The target was the UPF0102 protein EMO89_00590 from Bifidobacterium, represented by a sequence that may cover only one domain.

Target sequence: MTDSILTPAASLLSPTPSNAPSASDASIISSVSNPFERFNRLTAALHEPGLPPKRLGALGEDYGVLWLERRGWRVVDRNWHSRYGELDIIALTPDDRLSFVEVKTRRNASFGSPQSAVNAHKQTTLRRAGIQWLQERGHDFPHVSTRFDVLAITVHGSRRAPEVHLIPGAF

Its binding site combined a helical face, running from Thr124 to Gln135, with the strand residues Phe100, Thr146 and Phe148 and a loop from His143 to Ser145. All structures and effects on binding described here came from computation rather than experiment.

The starting design was a helical minibinder of 75 residues: SAEEEQQAYLQQVLDLLDIHVAGGGDEGVARAVRARLLEIMLAIRNPSIRSFIRDVIELAFGPDEEFFEEVRRRL

A model of the two together, with the target as the first chain:
């Protein structure tokens, strides 16, 4: 079963230099082989009361990776650091596009708009980091185009699965 | 060398990105940057370098079907 990148899903899953503070989040992903179990554990973790913002962001990225992989994306790098900034997820889409995915994780019903989620300064930072990644690693991964995407993840007060929206070509 | 050639084109594109950003949406600046990017793409002979520089332009300036169709038409 394939999901269309142009039709966002309704709910209808070395040390990282990111802000993620915990090896236990990586352990959750690596210790669980069943994708449905990984989604369930990440969903539960995302609903933990009192999560610090850095923990919420790191868990959101883990959830985002799994969400993309179930849709046929191939994640080739995560939390890639440059002197310009950090790239959250670098992946190949099922149709061989190289996507730089910025993950935005938030609580409540407020759903992030692509424009409000990535300001102009951050866009410049991400573009420069993406170009540096292309220079260092792009030749290893055949692709037909490049773009920036936003993966917006909303964790609701109920215990249901996070709401995920992919915004292709966000900037 | 091919590496030196690629780096030289990359630096030119990065310089144009800085000019574009500093231009702040000015149409004259945008038009001049576009013209220079076209000159760069047409000058590249090495297909691997052209492919890399196409990626850089697309990532830096966004998708532009019309620009890349113009490049293709003139190659």
């Amino acid at each position: 079963m394939t999901d269309s990148i142009l039709t966002p899903a309704a709910s209808l899953l070395s040390p990282t230099p990111s802000n993620a503070p915990s090896a236990s989040d990586a352990s959750i992903i690596s210790s669980v082989s069943n994708p449905f179990e990984r989604f369930n554990r990440l969903t539960a973790a995302l609903h933990e009361p009192g999560l610090p913002p850095k923990r919420l962001g790191a868990l959101g990225e883990d959830y985002g990776v799994l969400w993309l992989e179930r849709r046929g994306w191939r994640v080739v790098d995560r939390n890639w650091h440059s002197r310009y900034g950090e790239l959250d997820i670098i992946a190949l889409t099922p149709d061989d596009r190289l996507s730089f995915v910025e993950v935005k994780t938030r609580r409540n019903a407020s759903f992030g708009s692509p424009q409000s989620a990535v300001n102009a300064h951050k866009q410049t930072t991400l573009r420069r980091a993406g170009i540096q990644w292309l220079q260092e690693r792009g030749h290893d991964f055949p692709h037909v185009s490049t773009r920036f995407d936003v993966l917006a993840i909303t964790v609701h007060g109920s215990r249901r699965a996070p709401e995920v929206h992919l915004i292709p070509g966000a900037f | 060398s091919a590496e030196e050639e690629q780096q030289a084109y990359l630096q030119q594109v990065l310089d144009l990105l800085d000019i574009h950003v500093a231009g702040g949406g000015d149409e004259g600046v945008a038009r001049a940057v576009r013209a220079r990017l076209l000159e760069i793409m047409l000058a590249i002979r090495n297909p691997s370098i052209r492919s890399f520089i196409r990626d850089v332009i697309e990532l830096a300036f966004g998708p532009d079907e019309e620009f890349f169709e113009e490049v293709r038409r003139r190659l």

From the binder's first helix, Gln7 and Leu10 met target Gln135, while Asp18 formed a salt bridge with target Arg128. The third helix supplied the remaining contacts through Phe52, Asp55, Val56, Glu58, Leu59 and Ala60. Each trial made substitutions in the best binder so far, termed the working design, and was judged against it.

## Trial 1: Leu59→Thr

Carrying Leu59→Thr, the binder was predicted to bind the target far less readily. Leucine had rested against target Phe100, Gly130, Ile131, Arg147 and Phe148, a largely nonpolar patch between helix and strands. The binder now adopted another pose, with threonine touching target Thr124 and hydrogen-bonding to Arg127. The shorter, more polar side chain apparently could not hold this design in place, and it was not retained.

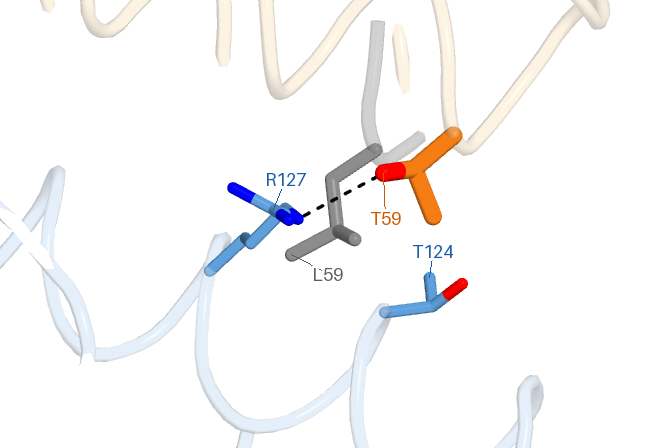
Leu59→Thr near target Thr124 and Arg127, with the earlier binder superposed, the old side chain gray, the new one orange and target residues blue. Only one of the repeated predictions is pictured each time, with dashes for its possible hydrogen bonds; a bond that most other predictions lack is treated as absent in the text.

## Trial 2: Ala60→Ile

Introduced into the third helix, Ala60→Ile severely compromised the predicted affinity. The alanine backbone had hydrogen-bonded to target Arg127, whereas the variant could not be placed reliably on the target. A bulky branched side chain may have crowded this close approach, although no dependable contacts were available to confirm it. Alanine was kept.

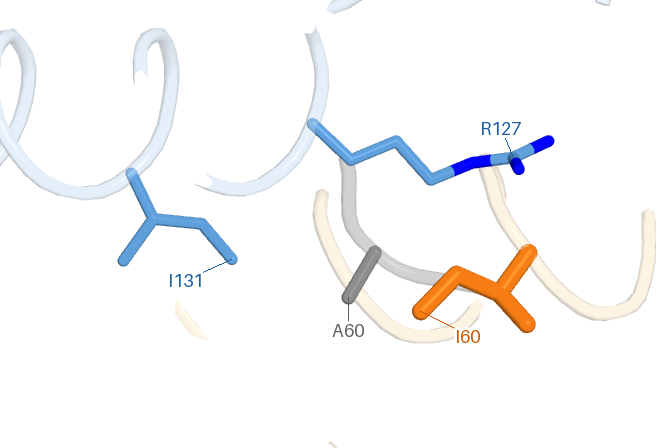
Ala60→Ile, overlaid on the earlier pose, with target Arg127 and Ile131.

## Trial 3: Phe52→Ser

When Phe52→Ser was examined, modelled binding was essentially unaffected. The ring had lain against target Leu134 and Gln135, while serine only grazed Gln135. Hydrogen bonds appeared from binder Gln6 to target Gln135 and from binder Glu58 to target Thr146, perhaps offsetting the lost packing. The working design did not change.

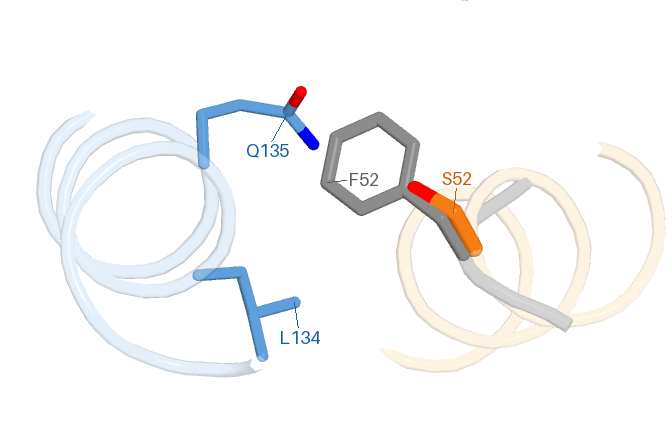
Phe52→Ser beside target Leu134 and Gln135.

## Trial 4: Gly23→Ala + Leu59→Thr

According to the model, Gly23→Ala + Leu59→Thr likely diminished binding by a wide margin. Position 23, in the first helix, made no lasting target contact in either form. Thr59 again left the nonpolar patch for target Thr124 and Arg127 in an altered pose. The resemblance to trial 1 suggested that threonine was enough to explain the loss, and neither substitution was kept.

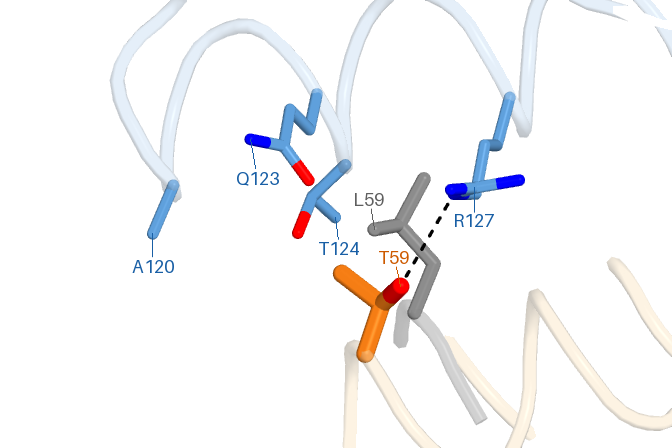
Leu59→Thr, with the earlier binder superposed, near target Ala120, Gln123, Thr124 and Arg127.

## Trial 5: Phe52→Tyr + Glu58→Asp

With Phe52→Tyr + Glu58→Asp, the binder was expected to bind much less readily. Tyrosine preserved the ring's contacts with target Leu134 and Gln135. Glu58, however, had lain against target Ser145 and hydrogen-bonded to the backbone of Thr146, and aspartate, one methylene shorter, scarcely reached Thr146. Lost reach was a plausible cause, although neither substitution was tested alone. Both were set aside.

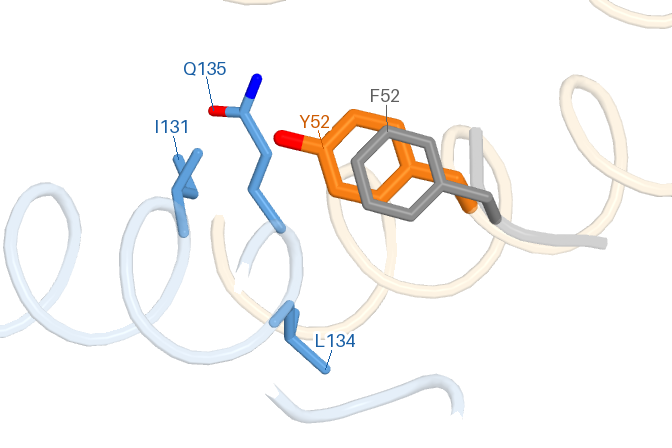
Phe52→Tyr with target Ile131, Leu134 and Gln135.

## Trial 6: Glu27→Pro + Leu59→Thr

Introduced together, Glu27→Pro + Leu59→Thr lowered the computed affinity. Neither residue at position 27, in the second helix, engaged the target consistently. The pose changed, and Thr59 exchanged leucine's nonpolar contacts for packing and a hydrogen bond with target Arg127. The contacts did not explain why the loss was milder than with threonine alone. The pair was discarded.

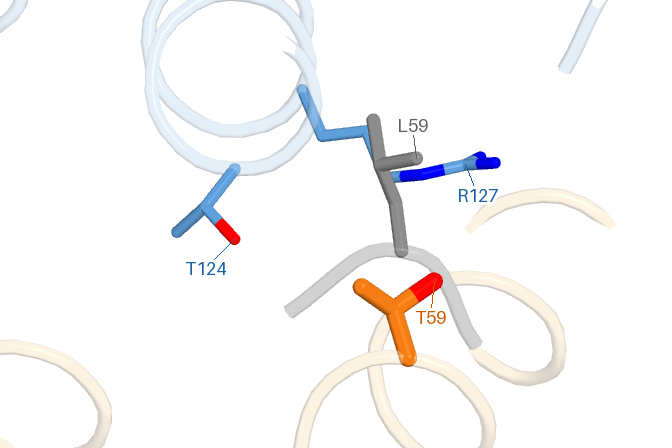
Leu59→Thr beside target Thr124 and Arg127, with the earlier binder overlaid.

## Trial 7: Asp18→Lys

Here Asp18→Lys was examined, and predicted binding was diminished. The salt bridge to target Arg128 disappeared, and lysine found no stable partner, as might be expected of a positive charge placed near arginine. Binder Leu10 also lost contact with target Gln135. A new hydrogen bond from binder Arg54 to the backbone of target Val144 evidently did not compensate, so aspartate remained.

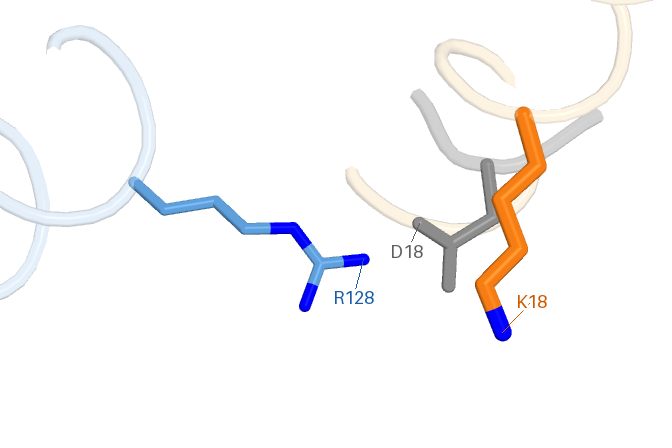
Asp18→Lys and target Arg128.

## Trial 8: Asp55→Ile

The model indicated that Asp55→Ile likely weakened binding. Aspartate had contacted target Leu134, His143 and Thr146, hydrogen-bonding to the histidine, whereas isoleucine merely brushed Leu134. In addition, binder Glu58 lost its hold on target Ser145 and Thr146, and binder Leu59 parted from target Arg147. The branched side chain may therefore have unsettled its neighbours along the target's loop and strand. It was not adopted.

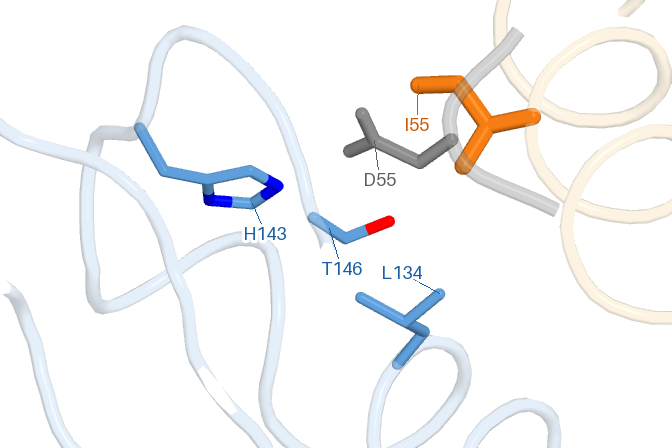
Asp55→Ile among target Leu134, His143 and Thr146.

## Trial 9: Leu59→Thr + Arg72→Ala

Bearing Leu59→Thr + Arg72→Ala, the binder was predicted to engage the target far less readily. Position 72, in the fourth helix, had no persistent target contact before or after. Thr59 once more settled against target Thr124 and Arg127 in a different pose, so the loss probably had the same origin as in trial 1. The starting sequence remained the working design.

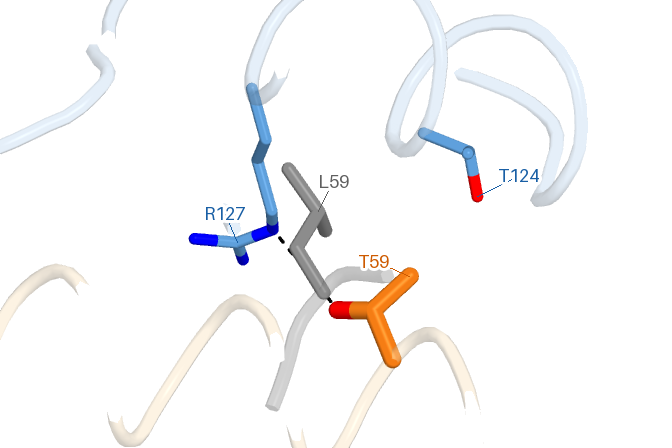
Leu59→Thr with target Thr124 and Arg127, the earlier binder superposed.

## Trial 10: Gln7→Ser + Phe52→Leu

Placed in the binder, Gln7→Ser + Phe52→Leu compromised the modelled affinity. Serine lacked glutamine's hydrogen bond to target Gln135, and leucine touched target Leu134 but no longer Gln135. Since the ring had been dispensable in trial 3, the cost may have come from position 7 or from loosening both contacts with Gln135 at once. Neither substitution was carried forward.

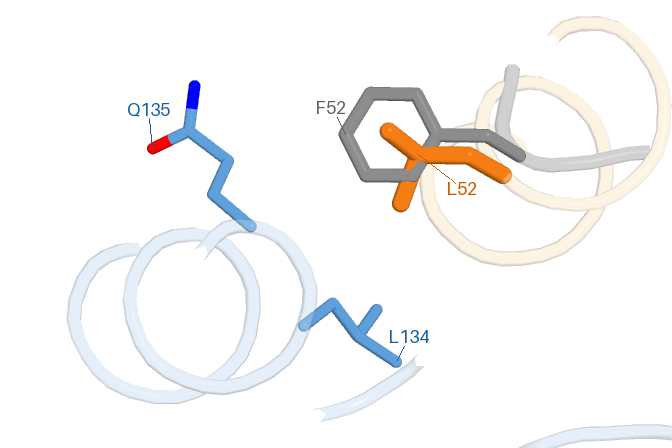
Phe52→Leu next to target Leu134 and Gln135.

## Trial 11: Leu17→Met

When Leu17→Met was examined, predicted binding was greatly enhanced. Leucine at this first-helix position had made no sustained target contact, but methionine lay against target Thr124 and Arg127, and binder Glu58 gained packing with target Thr146. The longer, flexible side chain presumably reached nonpolar portions of the threonine and arginine that branched leucine could not. This variant became the working design.

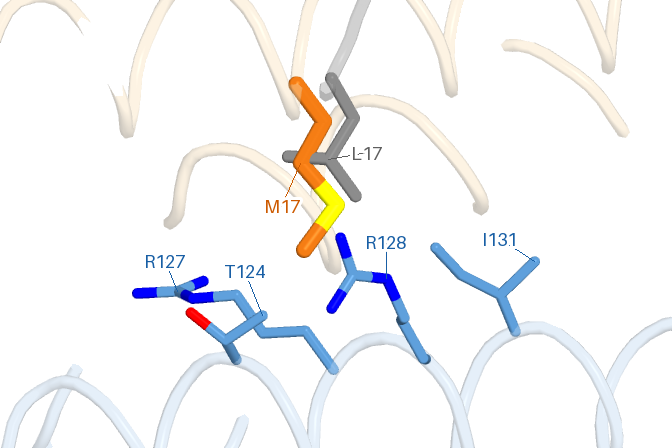
Leu17→Met with target Thr124, Arg127, Arg128 and Ile131.

## Trial 12: Ser48→Arg + Leu59→Thr

By the model's account, Ser48→Arg + Leu59→Thr likely enhanced binding. Position 48, in the third helix, formed no stable target contact with either side chain. This time Thr59 stayed in the patch, keeping leucine's contacts with target Gly130, Ile131, Leu134 and Phe148 and its backbone hydrogen bond to Arg127. It gave up target Phe100 and Arg147 but added a hydrogen bond to Thr146.

Elsewhere, binder Met17 gained contact with target Arg128, binder Asp55 and Glu58 ceased packing against target Thr146, and binder Ala60 lost its bond to target Arg127. Met17, absent from every earlier threonine variant, may have steadied the pose enough for the hydroxyl to find a partner, although a contribution from Arg48 could not be excluded. Both substitutions entered the working design.

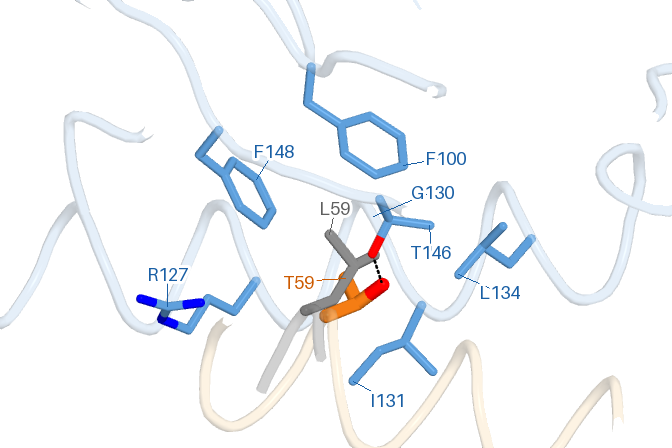
Leu59→Thr amid target Phe100, Arg127, Gly130, Ile131, Leu134, Thr146 and Phe148.

## Trial 13: Thr59→Asp

With Thr59→Asp, the binder was expected to bind far less readily. In a different pose, aspartate formed salt bridges with target Arg83 and Arg128 and both touched and hydrogen-bonded to Tyr84. Burying a carboxylate in the largely nonpolar patch was probably too costly, even where a neutral hydroxyl had been accommodated. Threonine was retained.

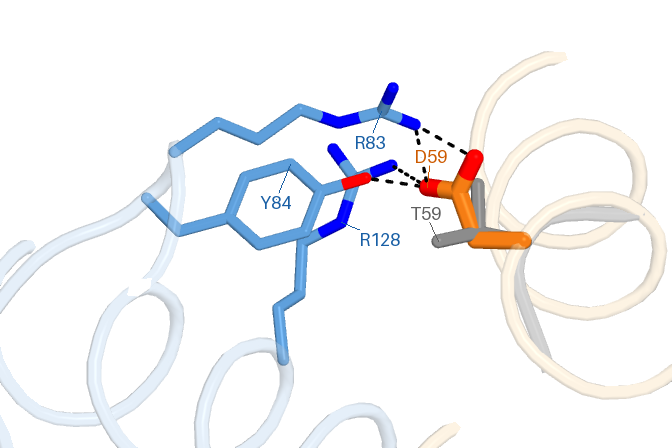
Thr59→Asp, with the earlier binder overlaid, near target Arg83, Tyr84 and Arg128.

## Trial 14: Asp55→Ala

Introduced into the working design, Asp55→Ala roughly conserved the computed affinity. Alanine gave up the hydrogen bond and packing with target His143 and touched Leu134 instead, while binder Arg54 gained a hydrogen bond to the backbone of target Val144. The histidine contact thus seemed replaceable, and isoleucine's earlier penalty may have reflected its shape, though the backgrounds differed. The working design kept aspartate.

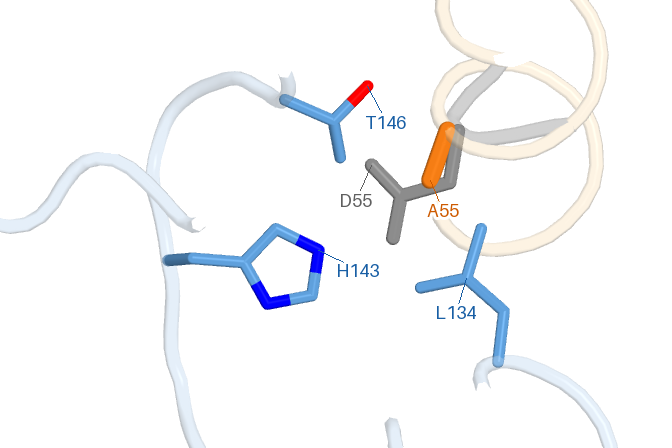
Asp55→Ala with target Leu134, His143 and Thr146.

## Trial 15: Arg54→Lys

Here Arg54→Lys was examined, and predicted binding was about the same. Both side chains made only glancing contact with target Val144. Exchanging one long, positively charged residue for another at the rim of the interface presumably disturbed little, and arginine stayed.

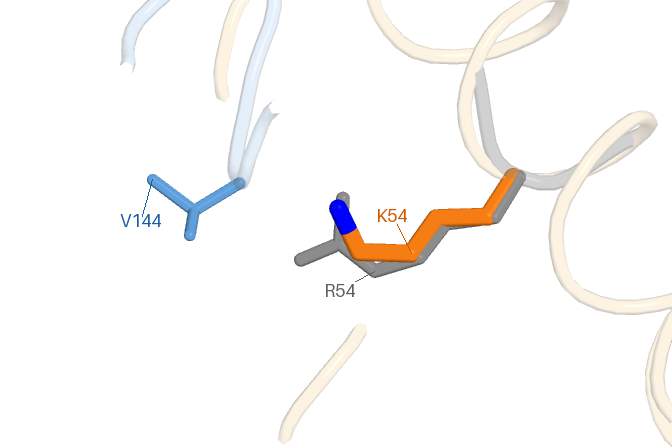
Arg54→Lys beside target Val144.

## The resulting design

The best design overall was that of trial 12, carrying Leu17→Met + Ser48→Arg + Leu59→Thr. Its interface was modelled with confidence, and it was predicted to bind far better than the starting design.

Final sequence: SAEEEQQAYLQQVLDLMDIHVAGGGDEGVARAVRARLLEIMLAIRNPRIRSFIRDVIETAFGPDEEFFEEVRRRL

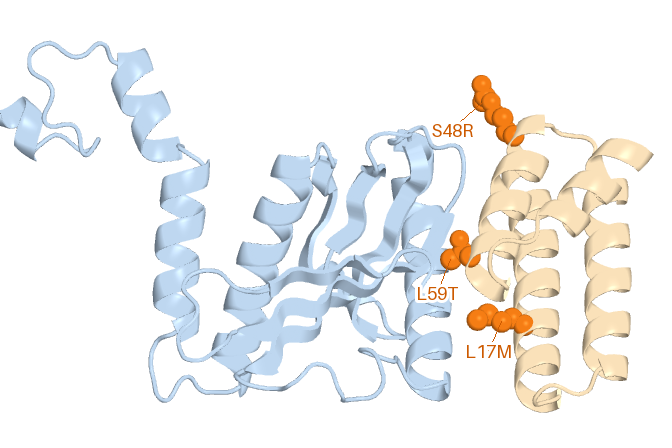
The whole final complex, with the target pale blue, the binder pale orange and the side chains that differ from the start as orange spheres.

The predictions favored a binder that engaged this site with both its first and third helices. On the first, they favored a long, flexible nonpolar side chain at position 17, against target Arg127 and its neighbours, and an acidic rather than basic residue at position 18, opposite target Arg128. Binder Leu14 and Val56 covered target Ile131, and binder Leu10 met target Gln135, although none of these three was varied.

On the third helix, the predictions favored an uncharged residue at position 59: leucine in the starting background, with threonine succeeding only alongside Met17 and Arg48. Glutamate appeared preferable at position 58 for its reach to the backbone of target Thr146, though the evidence came from a paired substitution. Positions 52, 54 and 55 tolerated serine, lysine and alanine, respectively. The modelled results argued against a negative charge at position 59, bulky branched isoleucine at position 55 or 60 and, more tentatively, the simultaneous loss of contacts from positions 7 and 52 to target Gln135.